The target is a bacterial MaoC-like domain-containing protein.

Target sequence: MRRYEHLVDLRALVGEPLGDSDWLIIDQARIDRFADATEDRQWIHVDPQRAALGPFGAPIAHGFLTLSLLPVFFESAYAIADVRMAVNYGLDRVRFTAPVPVGSRLRARFTLKRWDAIDGGAQLGIEAVIERDGAAKPVCIAESLIRCFT

Starting minibinder sequence: RYPDLSGYSEAERYARMRQAYREWERRVAERAARGESDLANDEELDQEYLELLEWFPANGFRPKYL

This is the structural model for those sequences.
Amino acid sequence: MRRYEHLVDLRALVGEPLGDSDWLIIDQARIDRFADATEDRQWIHVDPQRAALGPFGAPIAHGFLTLSLLPVFFESAYAIADVRMAVNYGLDRVRFTAPVPVGSRLRARFTLKRWDAIDGGAQLGIEAVIERDGAAKPVCIAESLIRCFT
Amino acid sequence: RYPDLSGYSEAERYARMRQAYREWERRVAERAARGESDLANDEELDQEYLELLEWFPANGFRPKYL
């Protein structure tokens, strides 16, 4: 985890790595729970026997499941001590660039791309590159917008 | 780059799709091994992956979402 004392100090770090998250394992139980929560129970996600014979050779996670992990990835990657509240404001662009087979270990690597002053703090533009252990290409690239208030 | 699979059974179509997916993974690994930069923003690899995913539904693999 990377620790920062002051939100204003990040202004000089635009273009620099912000931090890396801990690894998470994406098991079938997590995929099944996400499938139930979103009502996306397609066999490619929840039917191991059929998915093993399918185009990816295993069940795969939903792209939105992978994206939904950004908050827990942020939590283990960095902390800014003077921020009292952060708002998950939105995303500019998201691409799902490779499949996530069951059993994958995922982490996010964050780069600070923008620092825009707002009333009471700053809006951070953060590039999240979600990578799978053992794969060369990321599984998701997300341009996150976080409003931080001090 | 990807053939029409209309004469094959579902199992045969999926096996060929699986082979093509693994070949794409191999090409990604080869580019990484050559020290090619910024695979996260590699438009050629992104386009190759999209072509693979467009080929799947044309040949019978049609999830609502992938």

All structures and binding changes here are computer predictions, not laboratory measurements.

## Step 1

What happens when the binder's loops receive L39E and F61L?

Result: The modelled interface deteriorates, so the starting design remains the reference. E39 stays against target A136 but loses the backbone hydrogen bond to K137. The smaller L61 keeps target W43 and P55 but lets go of I44 and F56. Either loss could be responsible.

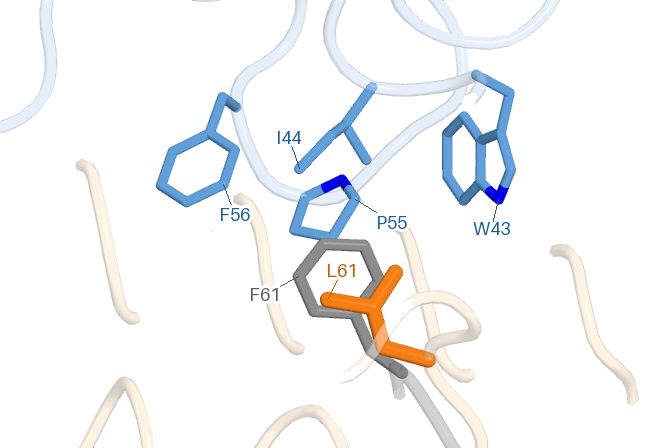
F61L beside target W43, I44, P55 and F56, with the old side chain gray, the new one orange and target residues blue. The close-ups each come from a single predicted structure, whose polar contacts are dashed; only those that persist from model to model count as bonds in the text.

## Step 2

How does the binder fare with R18S in helix 1 and F61M in a loop?

Result: Computed binding goes down, and both are dropped. Serine is apparently too short to keep arginine's hydrogen bonds to the target backbone at L53 and G54. M61 only grazes target W43, abandoning the rest of the aromatic ring's hydrophobic patch.

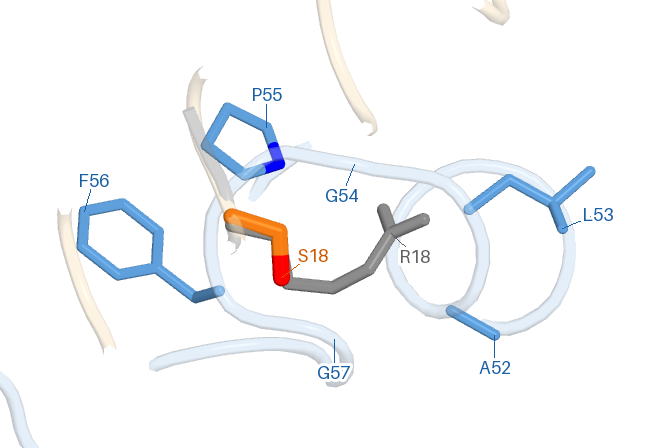
R18S near target L53, G54, P55 and G57.

## Step 3

What do S37T in a loop and E43D and E54R in helix 2 do?

Result: The set is predicted to be neutral, and the reference stands. None of these positions steadily touches the target before or after, which may explain why even a charge reversal is tolerated.

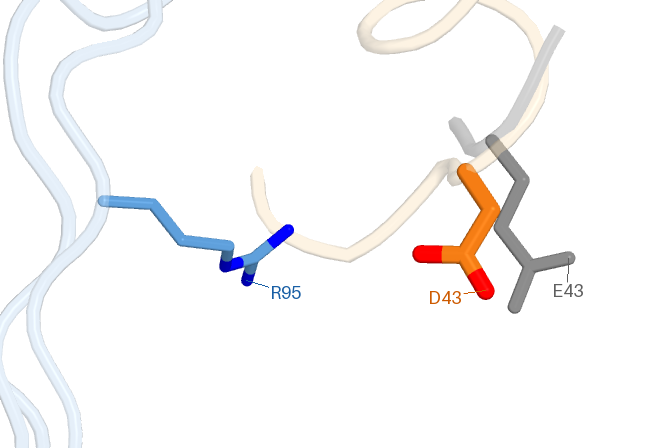
E43D with target R95.

## Step 4

What follows from Y21L and V28A, both in helix 1?

Result: The modelled interface improves, making this the new reference. Leucine covers target F56 and P99 as tyrosine did, so this nonpolar spot seems not to need a ring or hydroxyl. A28 largely withdraws from target A136 and K137. Binder A40 trades target P138 for V129, and binder E25 loses its salt bridge to target R132. These shifts do not clearly explain the gain.

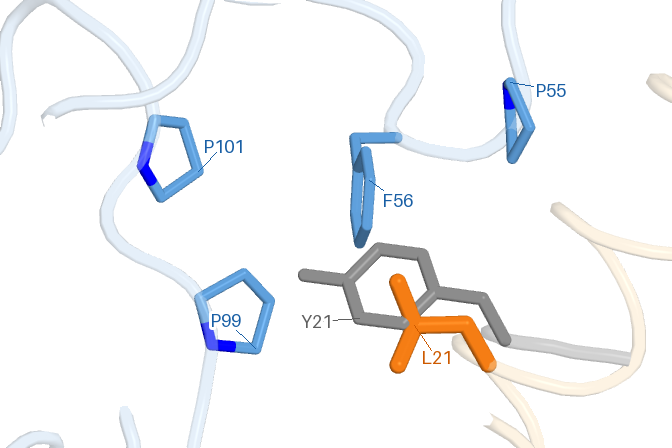
Y21L near target P55, F56, P99 and P101.

## Step 5

What if A28V restores the valine, alongside W55M and A58D in helix 2?

Result: The predicted effect is negative, and the reference is kept. V28 regains target A136 and K137, and binder E25's salt bridge returns. However, binder L21 loses target F56, and binder F61 loses target W43 and P55. Positions 55 and 58 make no steady target contact, so any effect of theirs is probably indirect.

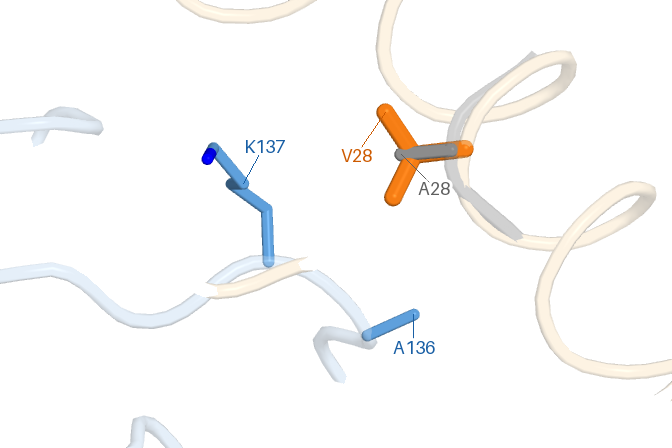
A28V beside target A136 and K137.

## Step 6

How do F61A and L66R in the binder's tail affect it?

Result: Computed binding holds about level, and neither is adopted. Both positions lose their hydrophobic contacts, including those with target F56. New contacts may compensate: binder L53 reaches target F56, binder A40's backbone hydrogen-bonds to target R95, and binder E25 pairs with target R132.

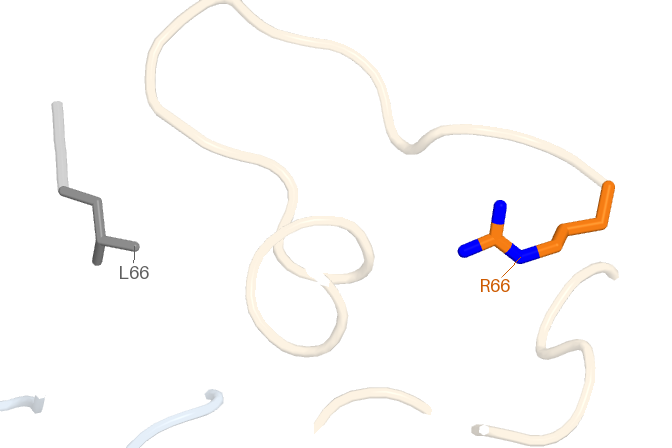
L66R, with the old binder laid onto the new pose and no target residue near enough to draw.

## Step 7

What comes of E23A in helix 1, L50D in helix 2 and Y65N in the tail?

Result: This trio is predicted to be beneficial and joins the reference. Positions 23 and 50 have no steady target contact. N65 preserves the hydrogen bond to target Q42, which uses the binder's backbone and needs no ring. Binder L66 gains a backbone-to-backbone hydrogen bond with target G63, possibly securing the tail, though no single mutation can be credited.

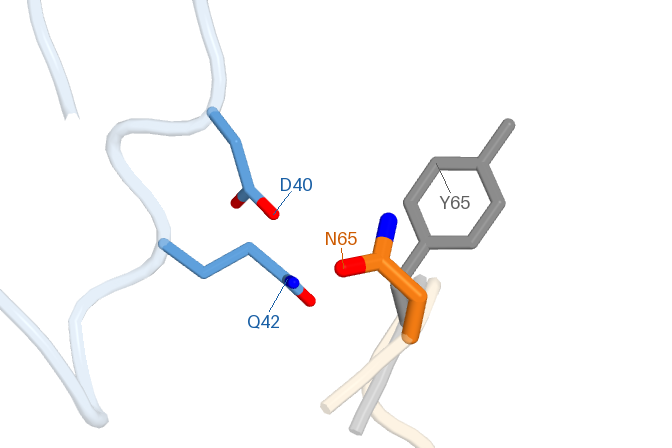
Y65N near target D40 and Q42.

## Step 8

What is the effect of Y14F in helix 1 with P63K in the tail?

Result: The modelled interface deteriorates, so both are discarded. F14 retains tyrosine's contacts with target W43, L53, G54 and P55. K63 gives up target I44 and merely brushes Q42. Losing proline's rigidity and packing is a plausible cause, but the missing hydroxyl could also matter.

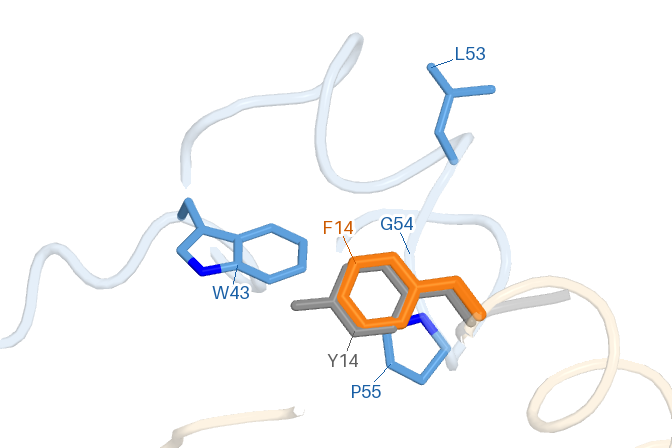
Y14F against target W43, L53, G54 and P55.

## Step 9

How do the helix 2 neighbors F56W and P57A perform?

Result: Computed binding goes up, and the reference takes both. Binder W56 meets the same target residues, P55 and F56, with a broader ring that may cover them better. Position 57 has no steady target contact, but removing proline could steady the helix. Binder A40 also gains a backbone hydrogen bond to target R95.

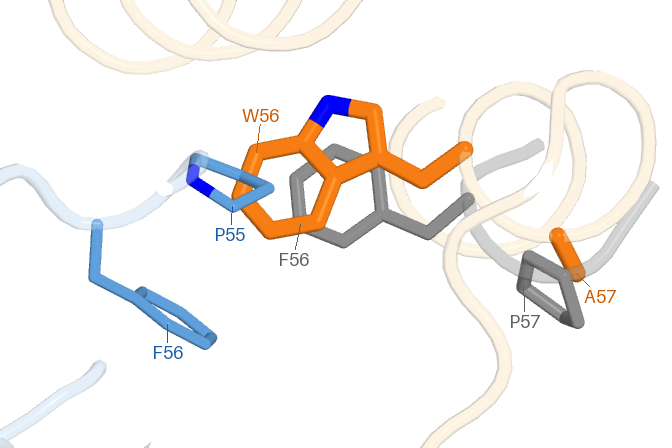
F56W and P57A with target P55 and F56.

## Step 10

What about Y14I in helix 1 together with N41Q in the central loop?

Result: The pair is predicted to be deleterious and is set aside. Isoleucine keeps only target G54 from the surface that the flat ring covered. The longer Q41 hydrogen-bonds to target E127 instead of R95, so both sites are disturbed.

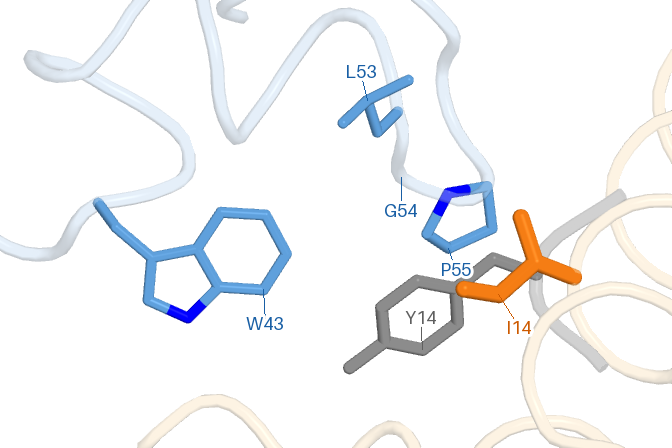
Y14I near target W43, L53, G54 and P55.

## Step 11

Where do Y14M and A29L in helix 1, plus W56Y in helix 2, lead?

Result: The predicted effect is negative, leaving the reference unchanged. M14 holds target G54 and P55 but misses W43 and L53. Binder Y56 keeps its partners with a smaller ring. L29 rests more fully against target A136, apparently without offsetting the reduced aromatic coverage.

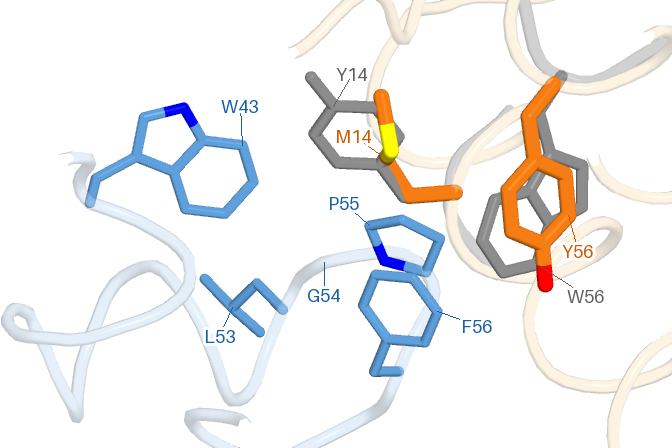
Y14M and W56Y with target W43, L53, G54, P55 and F56.

## Step 12

What do the loop mutations L39I and L66F bring?

Result: The modelled interface is about as good as before, and neither is retained. I39 keeps its backbone hydrogen bond to target K137 but loses its packing. F66 adds target I44 and I60 while losing the backbone bond to G63. Gains and losses may cancel.

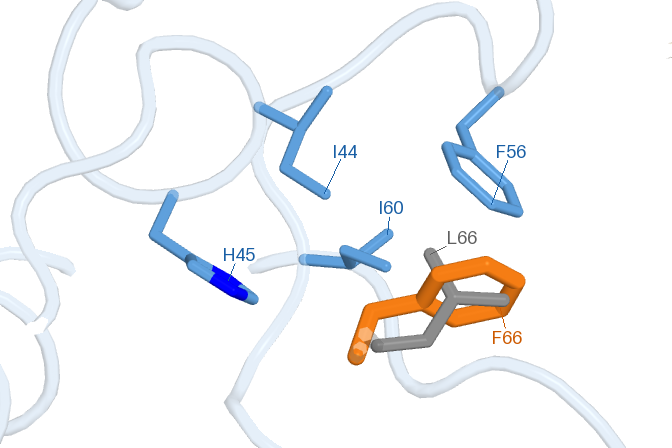
L66F among target I44, H45, F56 and I60.

## Step 13

How does F61L in the tail behave when paired with E25Q in helix 1?

Result: Computed binding drops steeply, and the reference stays. L61 again loses target I44 and F56, and binder R22 loses its hydrogen bond to the backbone of target F56. Position 25 only skims target R132 in either form, though removing its negative charge near that arginine could contribute.

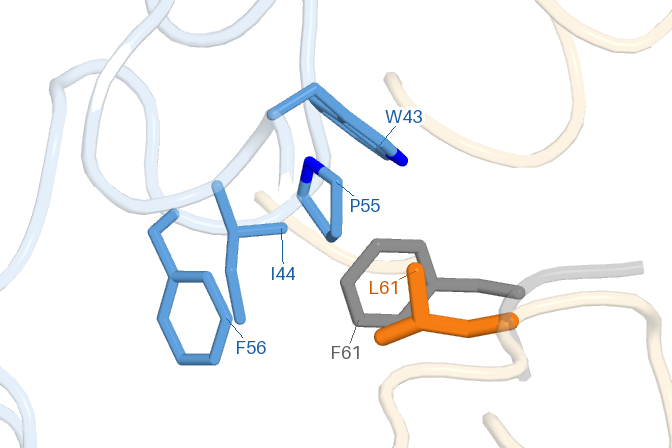
F61L beside target W43, I44, P55 and F56.

## Step 14

What happens with L21M in helix 1 and Y49Q in helix 2?

Result: The pair is predicted to be strongly deleterious and is rejected. M21 loses target P99, while polar Q49 scarcely reaches the T97, A98 and P99 stretch that tyrosine covered. Binder D46 also loses its salt bridge to target R95. Uncovering P99 from both helices may be especially costly.

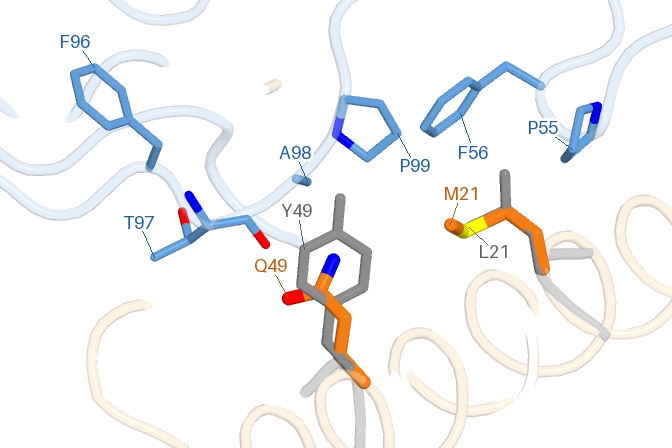
Y49Q and L21M near target F56, T97, A98 and P99.

## Step 15

How does helix 1 respond to Y14N and R18W?

Result: Computed binding falls, so neither is carried forward. N14 hydrogen-bonds to the backbone of target L53 but loses W43. W18 lies against target P55 and F56, forfeiting arginine's bonds to the L53 and G54 backbone, and binder R22's hydrogen bond disappears too. Swapping the aromatic and polar roles seems to suit this loop poorly.

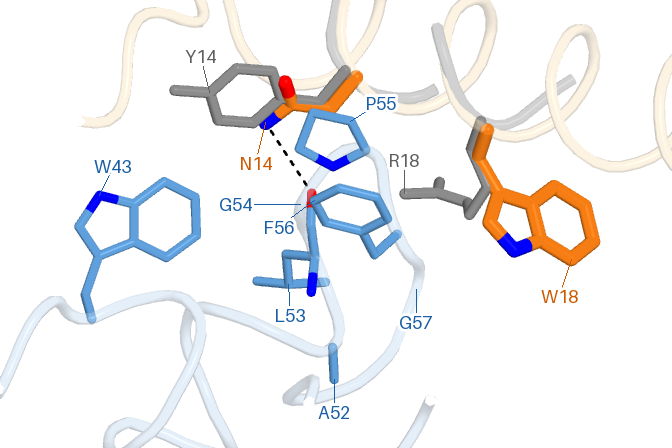
Y14N and R18W around target W43, L53, G54, P55 and F56.

## Step 16

What do L39K and F61S do in the binder's loops?

Result: The modelled interface deteriorates sharply, and the reference is unchanged. K39 keeps its backbone bond to target K137 but loses the packing there, perhaps through like-charge repulsion. Neighboring binder A40 loses target R95, V129 and I141. Small, polar S61 leaves its hydrophobic patch altogether.

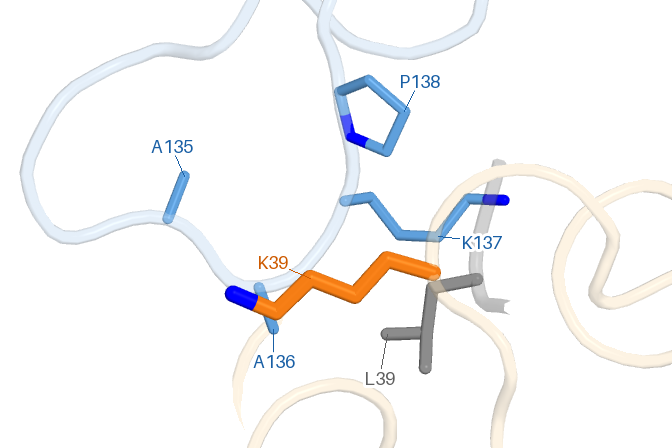
L39K near target A136, K137 and P138.

## The final design

The best design is the reference from step 9, carrying Y21L, E23A, V28A, L50D, F56W, P57A and Y65N. Its interface is confidently modelled, and its predicted binding is far better than the start's.

Final sequence: RYPDLSGYSEAERYARMRQALRAWERRAAERAARGESDLANDEELDQEYDELLEWWAANGFRPKNL

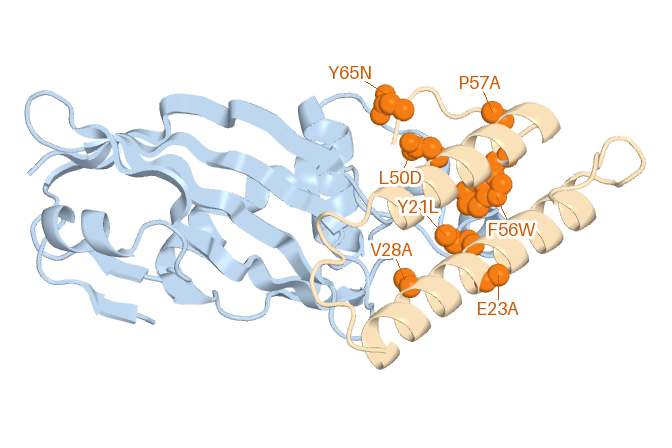
The final complex, target pale blue and binder pale orange, with side chains that differ from the start as orange spheres.

## What this target wants

The predictions favor aromatic coverage of the target's W43, I44, P55 and F56 surface, supplied by binder Y14, W56 and F61. Around target P99, they favor binder L21 and Y49. Polar contacts complete the interface: binder R18 and R22 bond to the backbone of the target's L53 to F56 stretch, N41 meets target R95, and D46 pairs with target R95 and K137. Binder L39 offers nonpolar packing beside target K137, while the tail's backbone holds target Q42 and G63.

The predictions argue against replacing Y14 or R18, shrinking Y49, or putting a charge at binder position 39. Shrinking F61 is risky too, although alanine is tolerated alongside L66R. Because these mutations always come in combinations, each preference remains an inference.